User: The target is acyl carrier protein from Paenibacillus: MQISRLEQLQQLMVDKLKLQDVPELSPTMHLHDDLGIDSVMLLQLIVHIEEDLSLIVPEDELDPSIFVTVQSLIEFMNTLEPRTVHVSNS
The starting binder is a nanobody: QVQLVESGGGLVQAGGSLRLSCAASGITLSYYANAWYRQDPGKQRALVARISRYGELTYDDSVKGRFTISRDNAKNTVHLQMNSLKPEDTAVYYCNASAPPVGLNYWGQGTQVTVSS

Predicted complex (target, then binder):
């Protein structure tokens, strides 16, 4: 069963950011002002988006507007390419 | 809060070795790209060695085969093993941790490496 980006993001925030009272996310929520997510926590979230969702996040500096709301983050996530799973039989 | 503290610098004769260490507090180094830079008087800092979050290594051509960057996730440290040192390796060496996607960038205070002939 495939879950939505919103559900995926909520699950990452609960499981990886150690936020005790993560509400049911809505697109208009602000990451910093409503959810208390600072830059260090954003980095943790980015790492897990890459690892747990198998997406490629650019290593270069990103537009800060990406990290304003739940919706802007989801729109960014929808632009990311899947990471190719490399299987080595050497 | 966030601190990067370099150690292991000093005076060494040409052909010798040093091991630089950078201990981090307040951050998890493996979430960052980690690097060693050097700075000569009057010049900008120049990359010496870098290890990406994924473990990809980058070296300046002048140090390839002589220097090795490594990260110890359990100790939250990054190291630079400097072998076959030359007088031209003399510089202040800085530890760096950066995460460009979220605009984070941290520097240590630097450690002096001096290689005498």
């Amino acid at each position: 069963m495939q879950i939505s980006r919103l559900e995926q993001l909520q699950q990452l925030m609960v499981d990886k950011l150690k936020l005790q009272d993560v509400p049911e996310l809505s697109p208009t929520m602000h990451l910093h002002d409503d959810l208390g997510i600072d830059s260090v926590m954003l980095l943790q979230l980015i790492v897990h988006i890459e690892e747990d969702l198998s997406l490629i996040v650019p290593e270069d500096e990103l537009d800060p507007s990406i990290f304003v709301t739940v919706q802007s983050l989801i729109e960014f996530m929808n632009t990311l390419e899947p990471r190719t799973v490399h299987v080595s039989n050497s | 809060q966030v601190q990067l503290v370099e150690s292991g610098g000093g005076l060494v004769q040409a052909g010798g070795s040093l091991r630089l260490s950078c201990a981090a507090s307040g951050i998890t180094l493996s979430y960052y790209a980690n690097a060693w830079y050097r700075q000569d008087p009057g010049k900008q800092r120049a990359l010496v060695a870098r290890i990406s979050r994924y473990g990809e290594l980058t070296y300046d051509d002048s140090v390839k085969g002589r220097f090795t960057i490594s990260r110890d996730n359990a100790k939250n440290t990054v190291h630079l093993q400097m072998n076959s040192l030359k007088p031209e390796d003399t510089a202040v060496y800085y530890c760096n941790a950066s995460a460009p996607p979220v605009g984070l960038n941290y520097w240590g205070q630097g450690t002096q490496v001096t290689v005498s002939s």
How does it sit?

Model: All structures and binding outcomes here come from computation, not experiment. Numbering is sequential along each chain, not an antibody scheme. The binder's CDR1 and CDR3 cover a helical patch including target L42, L43 and V47, while CDR3 also reaches the loop from E59 to L62. CDR2 meets the target's E50.

User: The first round makes R53K, A99G and P100N in the binder. R53 forms a salt bridge with target E50, A99 rests on L43, and P100 on D60. Does this improve binding?

Model: No, predicted binding is worse. No reliable pose emerges, but losing alanine and proline may leave CDR3 too flexible.

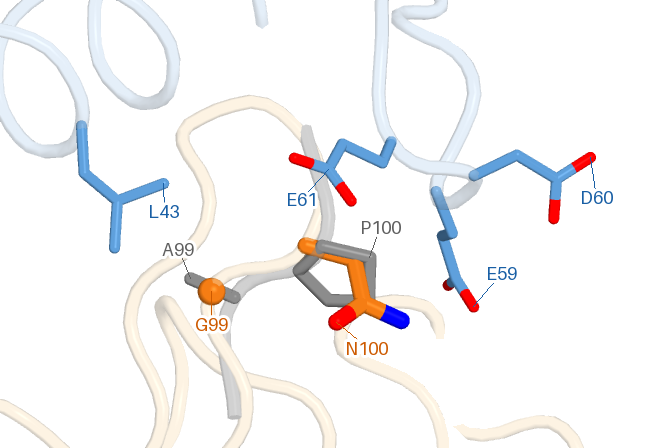
P100N and A99G near target L43 and D60, with old side chains gray, new ones orange and target residues blue. Each close-up shows one of several predicted models, with close polar atoms joined by dashes; the text counts only contacts that most of the models share.

User: Y31 lies against target L43, Q44 and V47. Would Y31M with P100F, replacing the proline on D60, strengthen the grip?

Model: No, the modelled grip is far weaker. The binder's placement is uncertain, so contacts cannot explain why.

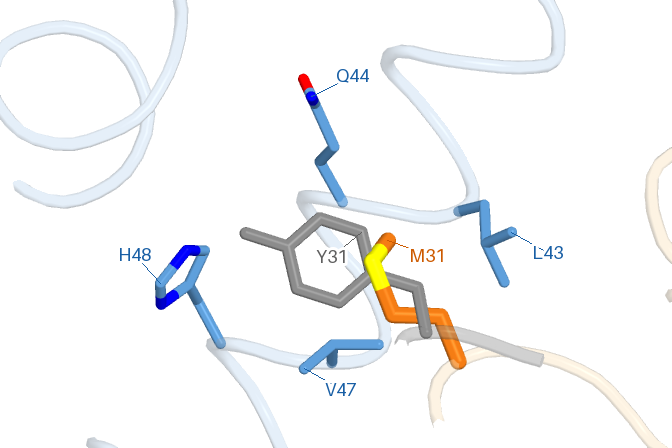
Y31M beside target L43, Q44 and V47.

User: Label Y32F, P100N and L104I together as gain, loss or neutral. Y32 touches target L43, P100 touches D60, and L104 touches S39 and V40.

Model: A large predicted loss, without a dependable pose. Isoleucine branches nearer the backbone and may fit poorly, but no mutation is isolated.

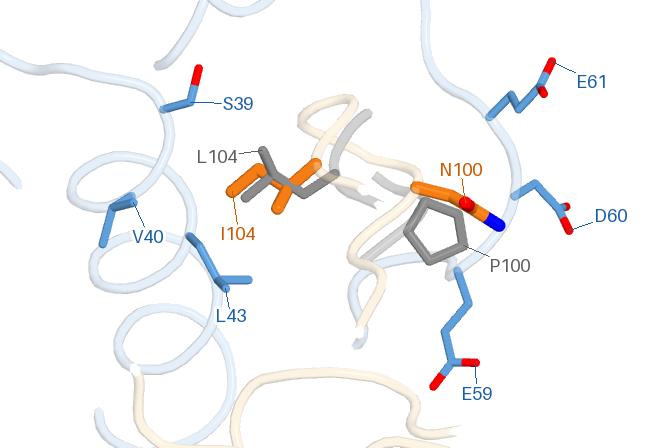
L104I and P100N near target S39, V40 and D60.

User: Y31 covers the target helix, while R53 pairs with E50 and Y54 hydrogen-bonds to it. Do Y31Q, R53Y and Y54N improve binding?

Model: No, predicted binding is much worse. The pose is unresolved, though replacing both partners of E50 plausibly removes an anchor.

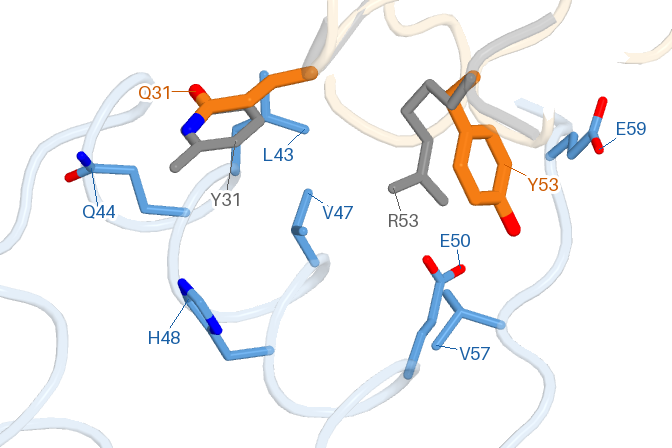
Y31Q and R53Y, laid onto the earlier design's pose, near target V47 and E50.

User: The binder's R50 has no lasting target contact, and P100 meets D60. Would R50L with P100L tighten the grip?

Model: No, it weakens in the prediction. There is no trustworthy pose to show which leucine is responsible.

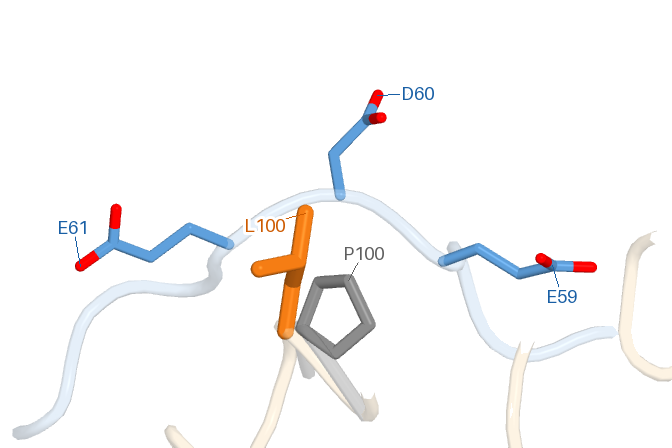
P100L beside target E59, D60 and E61.

User: How would you label R53K with V102I? R53 bridges to target E50, and V102 nestles against L42, L43 and F67.

Model: A large computed loss, with no settled pose. Lysine keeps the charge but may not reproduce arginine's reach and hydrogen bonding.

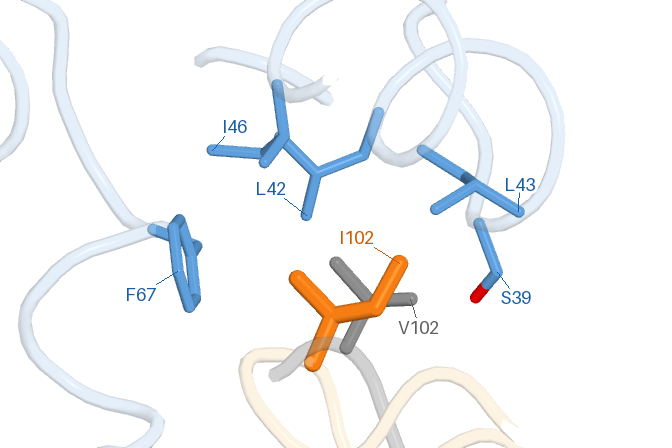
V102I among target L42, L43 and F67.

User: Y54 hydrogen-bonds to target E50, P100 rests on D60, and Y106 grazes V40. Do Y54I, P100T and Y106N help?

Model: No, binding is predicted to worsen. The placement is unclear, but isoleucine's side chain cannot hydrogen-bond to E50, which may contribute.

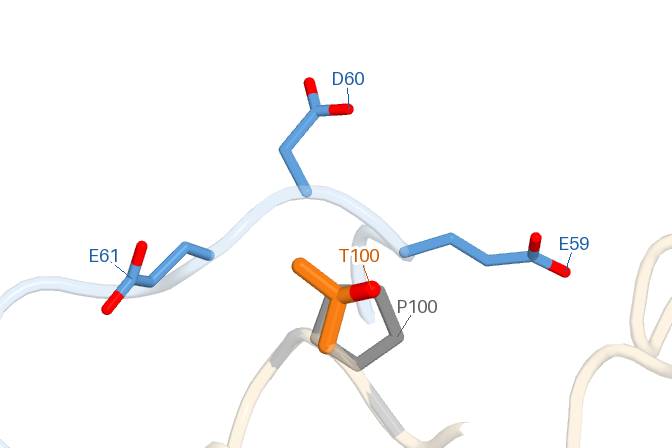
P100T near target E59, D60 and E61.

User: Would Y31V with P100G strengthen the hold? They replace the ring on target L43, Q44 and V47 and the proline on D60.

Model: No, the expected hold is far weaker, and no credible pose explains it. The starting design remains the running best.

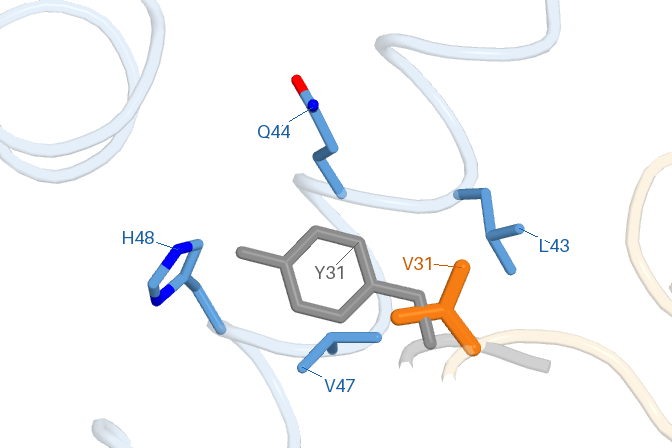
Y31V facing target L43, Q44 and V47.

User: Label Y54R, P101I and V102I. Y54 bonds to target E50, P101 touches E59 and L62, and V102 touches L42, L43 and F67.

Model: A predicted gain, and all three carry forward. R54 forms salt bridges with target E50 and E59 and hydrogen-bonds to the V57 backbone, despite nearing the positive R83. I101 lies against L62 and makes a backbone hydrogen bond with it, where proline has no amide hydrogen to donate. I102 keeps valine's partners. P100 eases off D60, and L104 leaves V40. The new polar bonds probably help, though the credit cannot be divided.

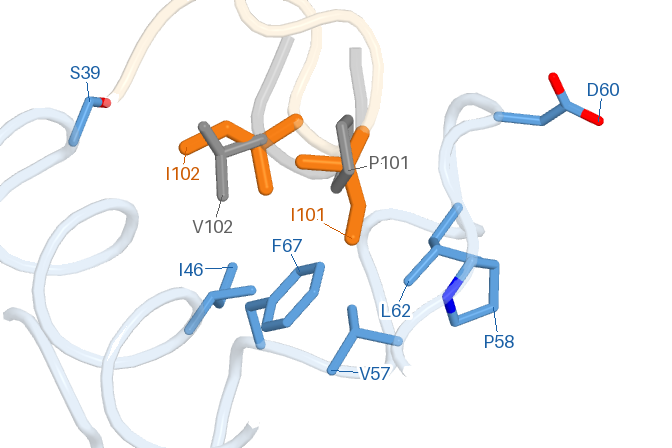
P101I and V102I near target L62 and F67.

User: On this running best, Y32 touches target L43, and I102 sits against L42, L43 and F67. Does Y32D with I102F improve binding?

Model: No, predicted binding falls sharply, and the pose becomes uncertain. Aspartate may be unwelcome against L43, or phenylalanine too bulky for its niche.

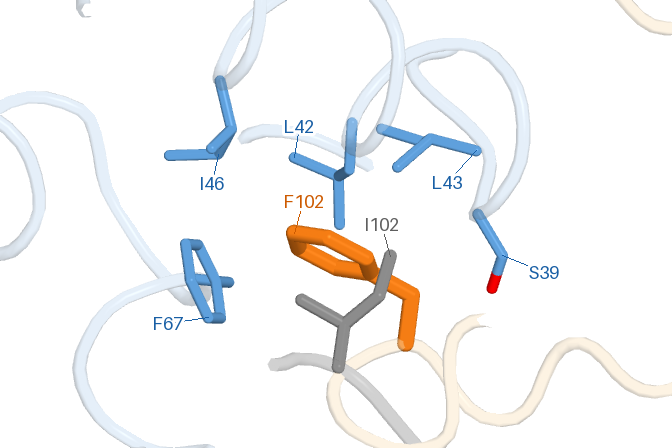
I102F beside target L42, L43 and F67.

User: Would Y32F with P100R strengthen the grip? Y32 rests on target L43, and P100 now only brushes E59, D60 and E61.

Model: No, modelled binding stays roughly where it was, and neither is kept. F32 still touches L43, suggesting the ring matters more than the hydroxyl. R100 merely skims the acidic loop.

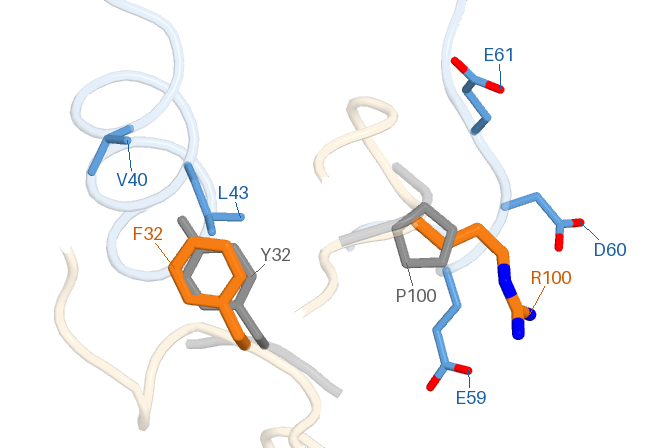
P100R and Y32F near target D60 and L43.

User: Gain, loss or neutral for Y31D with G103S? Y31 covers target L43, Q44 and V47 and now hydrogen-bonds to H48, while G103 just reaches E61.

Model: A computed gain, so both join the running best. S103 hydrogen-bonds to E61. D31 keeps L43 and V47 but gives up Q44 and H48. Serine's new bond is a plausible reason, although its effect is not separated from aspartate's.

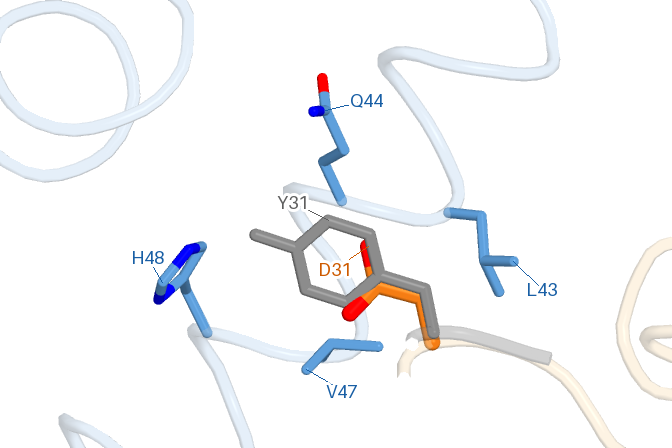
Y31D beside target L43, Q44, V47 and H48.

User: R54 engages target E50, E59 and the V57 backbone, while P100 skirts the acidic loop. Does R54S with P100M improve binding?

Model: No, the prediction is far worse. S54 makes no persistent contact, while M100 stays as peripheral as proline. The lost salt bridges are the likely cause.

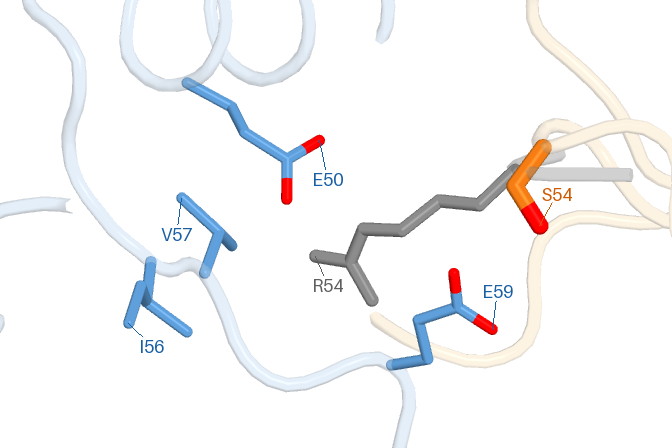
R54S near target E50, V57 and E59.

User: Would S52R with R54I tighten the hold? S52 has no stable target contact, and R54 bridges E50 and E59.

Model: No, the predicted hold weakens greatly, with no reliable pose. An arginine at 52 apparently cannot stand in for the one at 54.

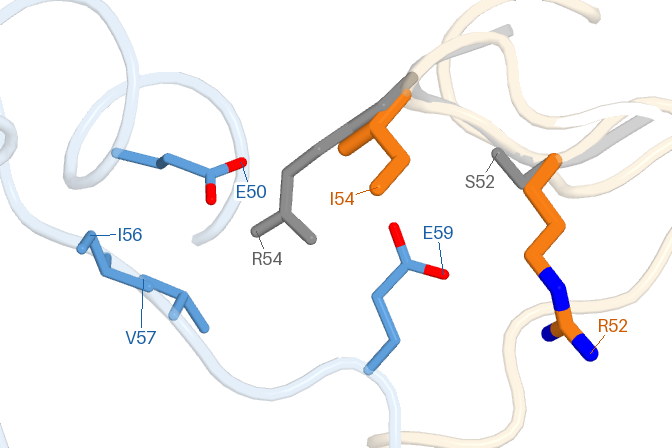
R54I and S52R near target E50 and E59.

User: Label I27Y with D31I. I27 touches target V40, and D31 touches L43 and V47.

Model: A large predicted loss. Y27 still meets V40, and I31 adds Q44 to its partners, so the contacts do not account for the drop.

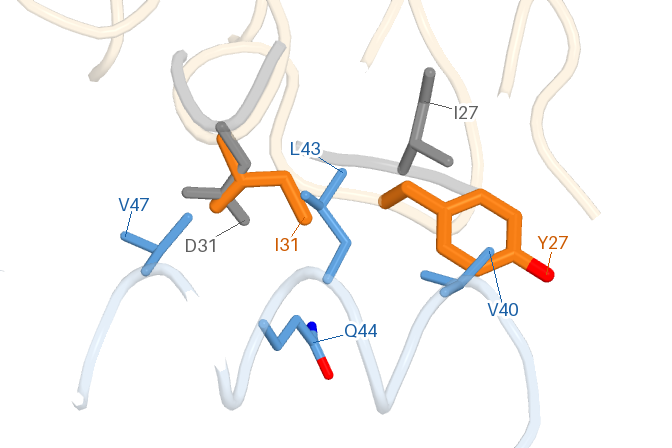
D31I and I27Y near target V40, L43, Q44 and V47.

User: P100 lightly touches the target's acidic loop, and L104 lies on S39 and L43. Does P100G with L104F improve binding?

Model: No, computed binding is much worse, and the placement is doubtful. Glycine may loosen CDR3, or the larger ring may crowd the helix.

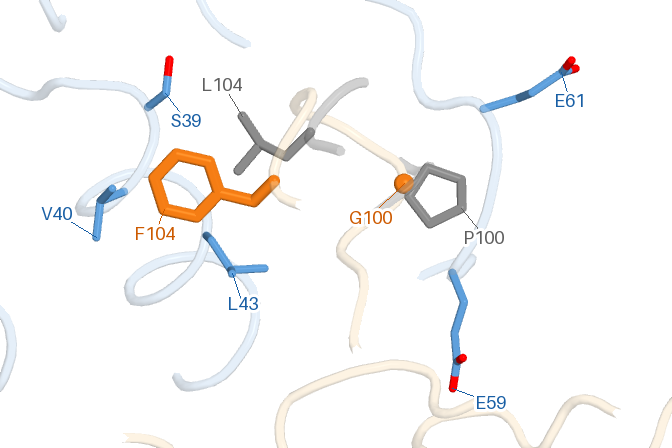
P100G and L104F near target E59, S39 and L43.

User: Would S98E with P100R strengthen the grip? S98 holds no regular target contact, and P100 brushes E59, D60 and E61.

Model: Yes, predicted binding strengthens, and both are kept. E98 remains off the target and R100 only grazes E59 and E61, so direct contacts offer no explanation. Arginine may suit the acidic surroundings, but P100R was neutral alongside Y32F, so it cannot simply take the credit.

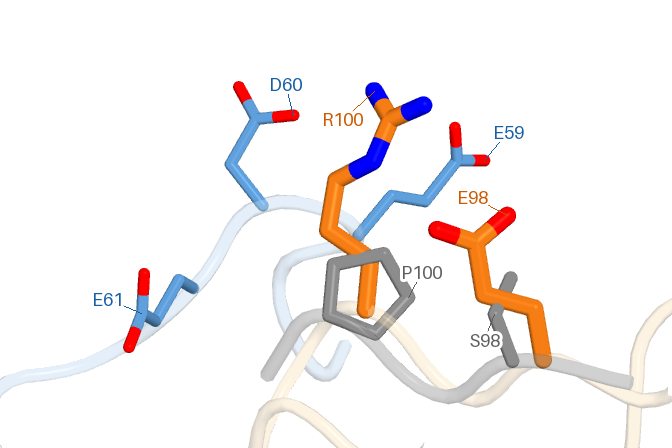
P100R and S98E near target E59, D60 and E61.

User: Which design is best overall?

Model: That one, carrying Y31D, Y54R, S98E, P100R, P101I, V102I and G103S. It has a confidently modelled interface and is predicted to bind far better than the start.
Its sequence is: QVQLVESGGGLVQAGGSLRLSCAASGITLSDYANAWYRQDPGKQRALVARISRRGELTYDDSVKGRFTISRDNAKNTVHLQMNSLKPEDTAVYYCNAEARIISLNYWGQGTQVTVSS

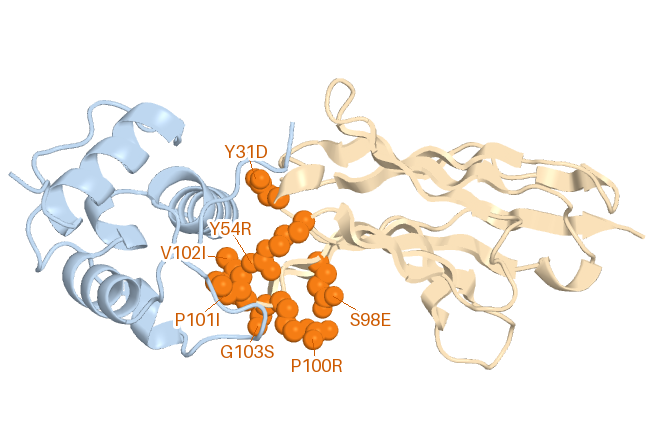
The whole final complex, with the target pale blue, the binder pale orange and side chains that differ from the start as orange spheres.

User: What does this target want from a binder?

Model: The predictions favor nonpolar cover for its helical patch and polar partners for the acids alongside. Binder I102 sits against target L42, L43 and F67, with an aromatic ring at 32, A99 and L104 also gathered around L43, and I27 on V40. Arginines at 53 and 54 pair with target E50, and R54 also reaches E59. Along the target's loop, I101 offers backbone bonding and nonpolar contact to L62, and S103 a hydroxyl to E61. The best design also has D31, E98 and R100, whose individual roles remain unclear.

The predictions discourage replacing either CDR2 arginine, putting phenylalanine at 102 or 104, aspartate at 32 or glycine at 100, and pairing I27Y with D31I. Every round combines mutations, so these warnings are inferences about each position.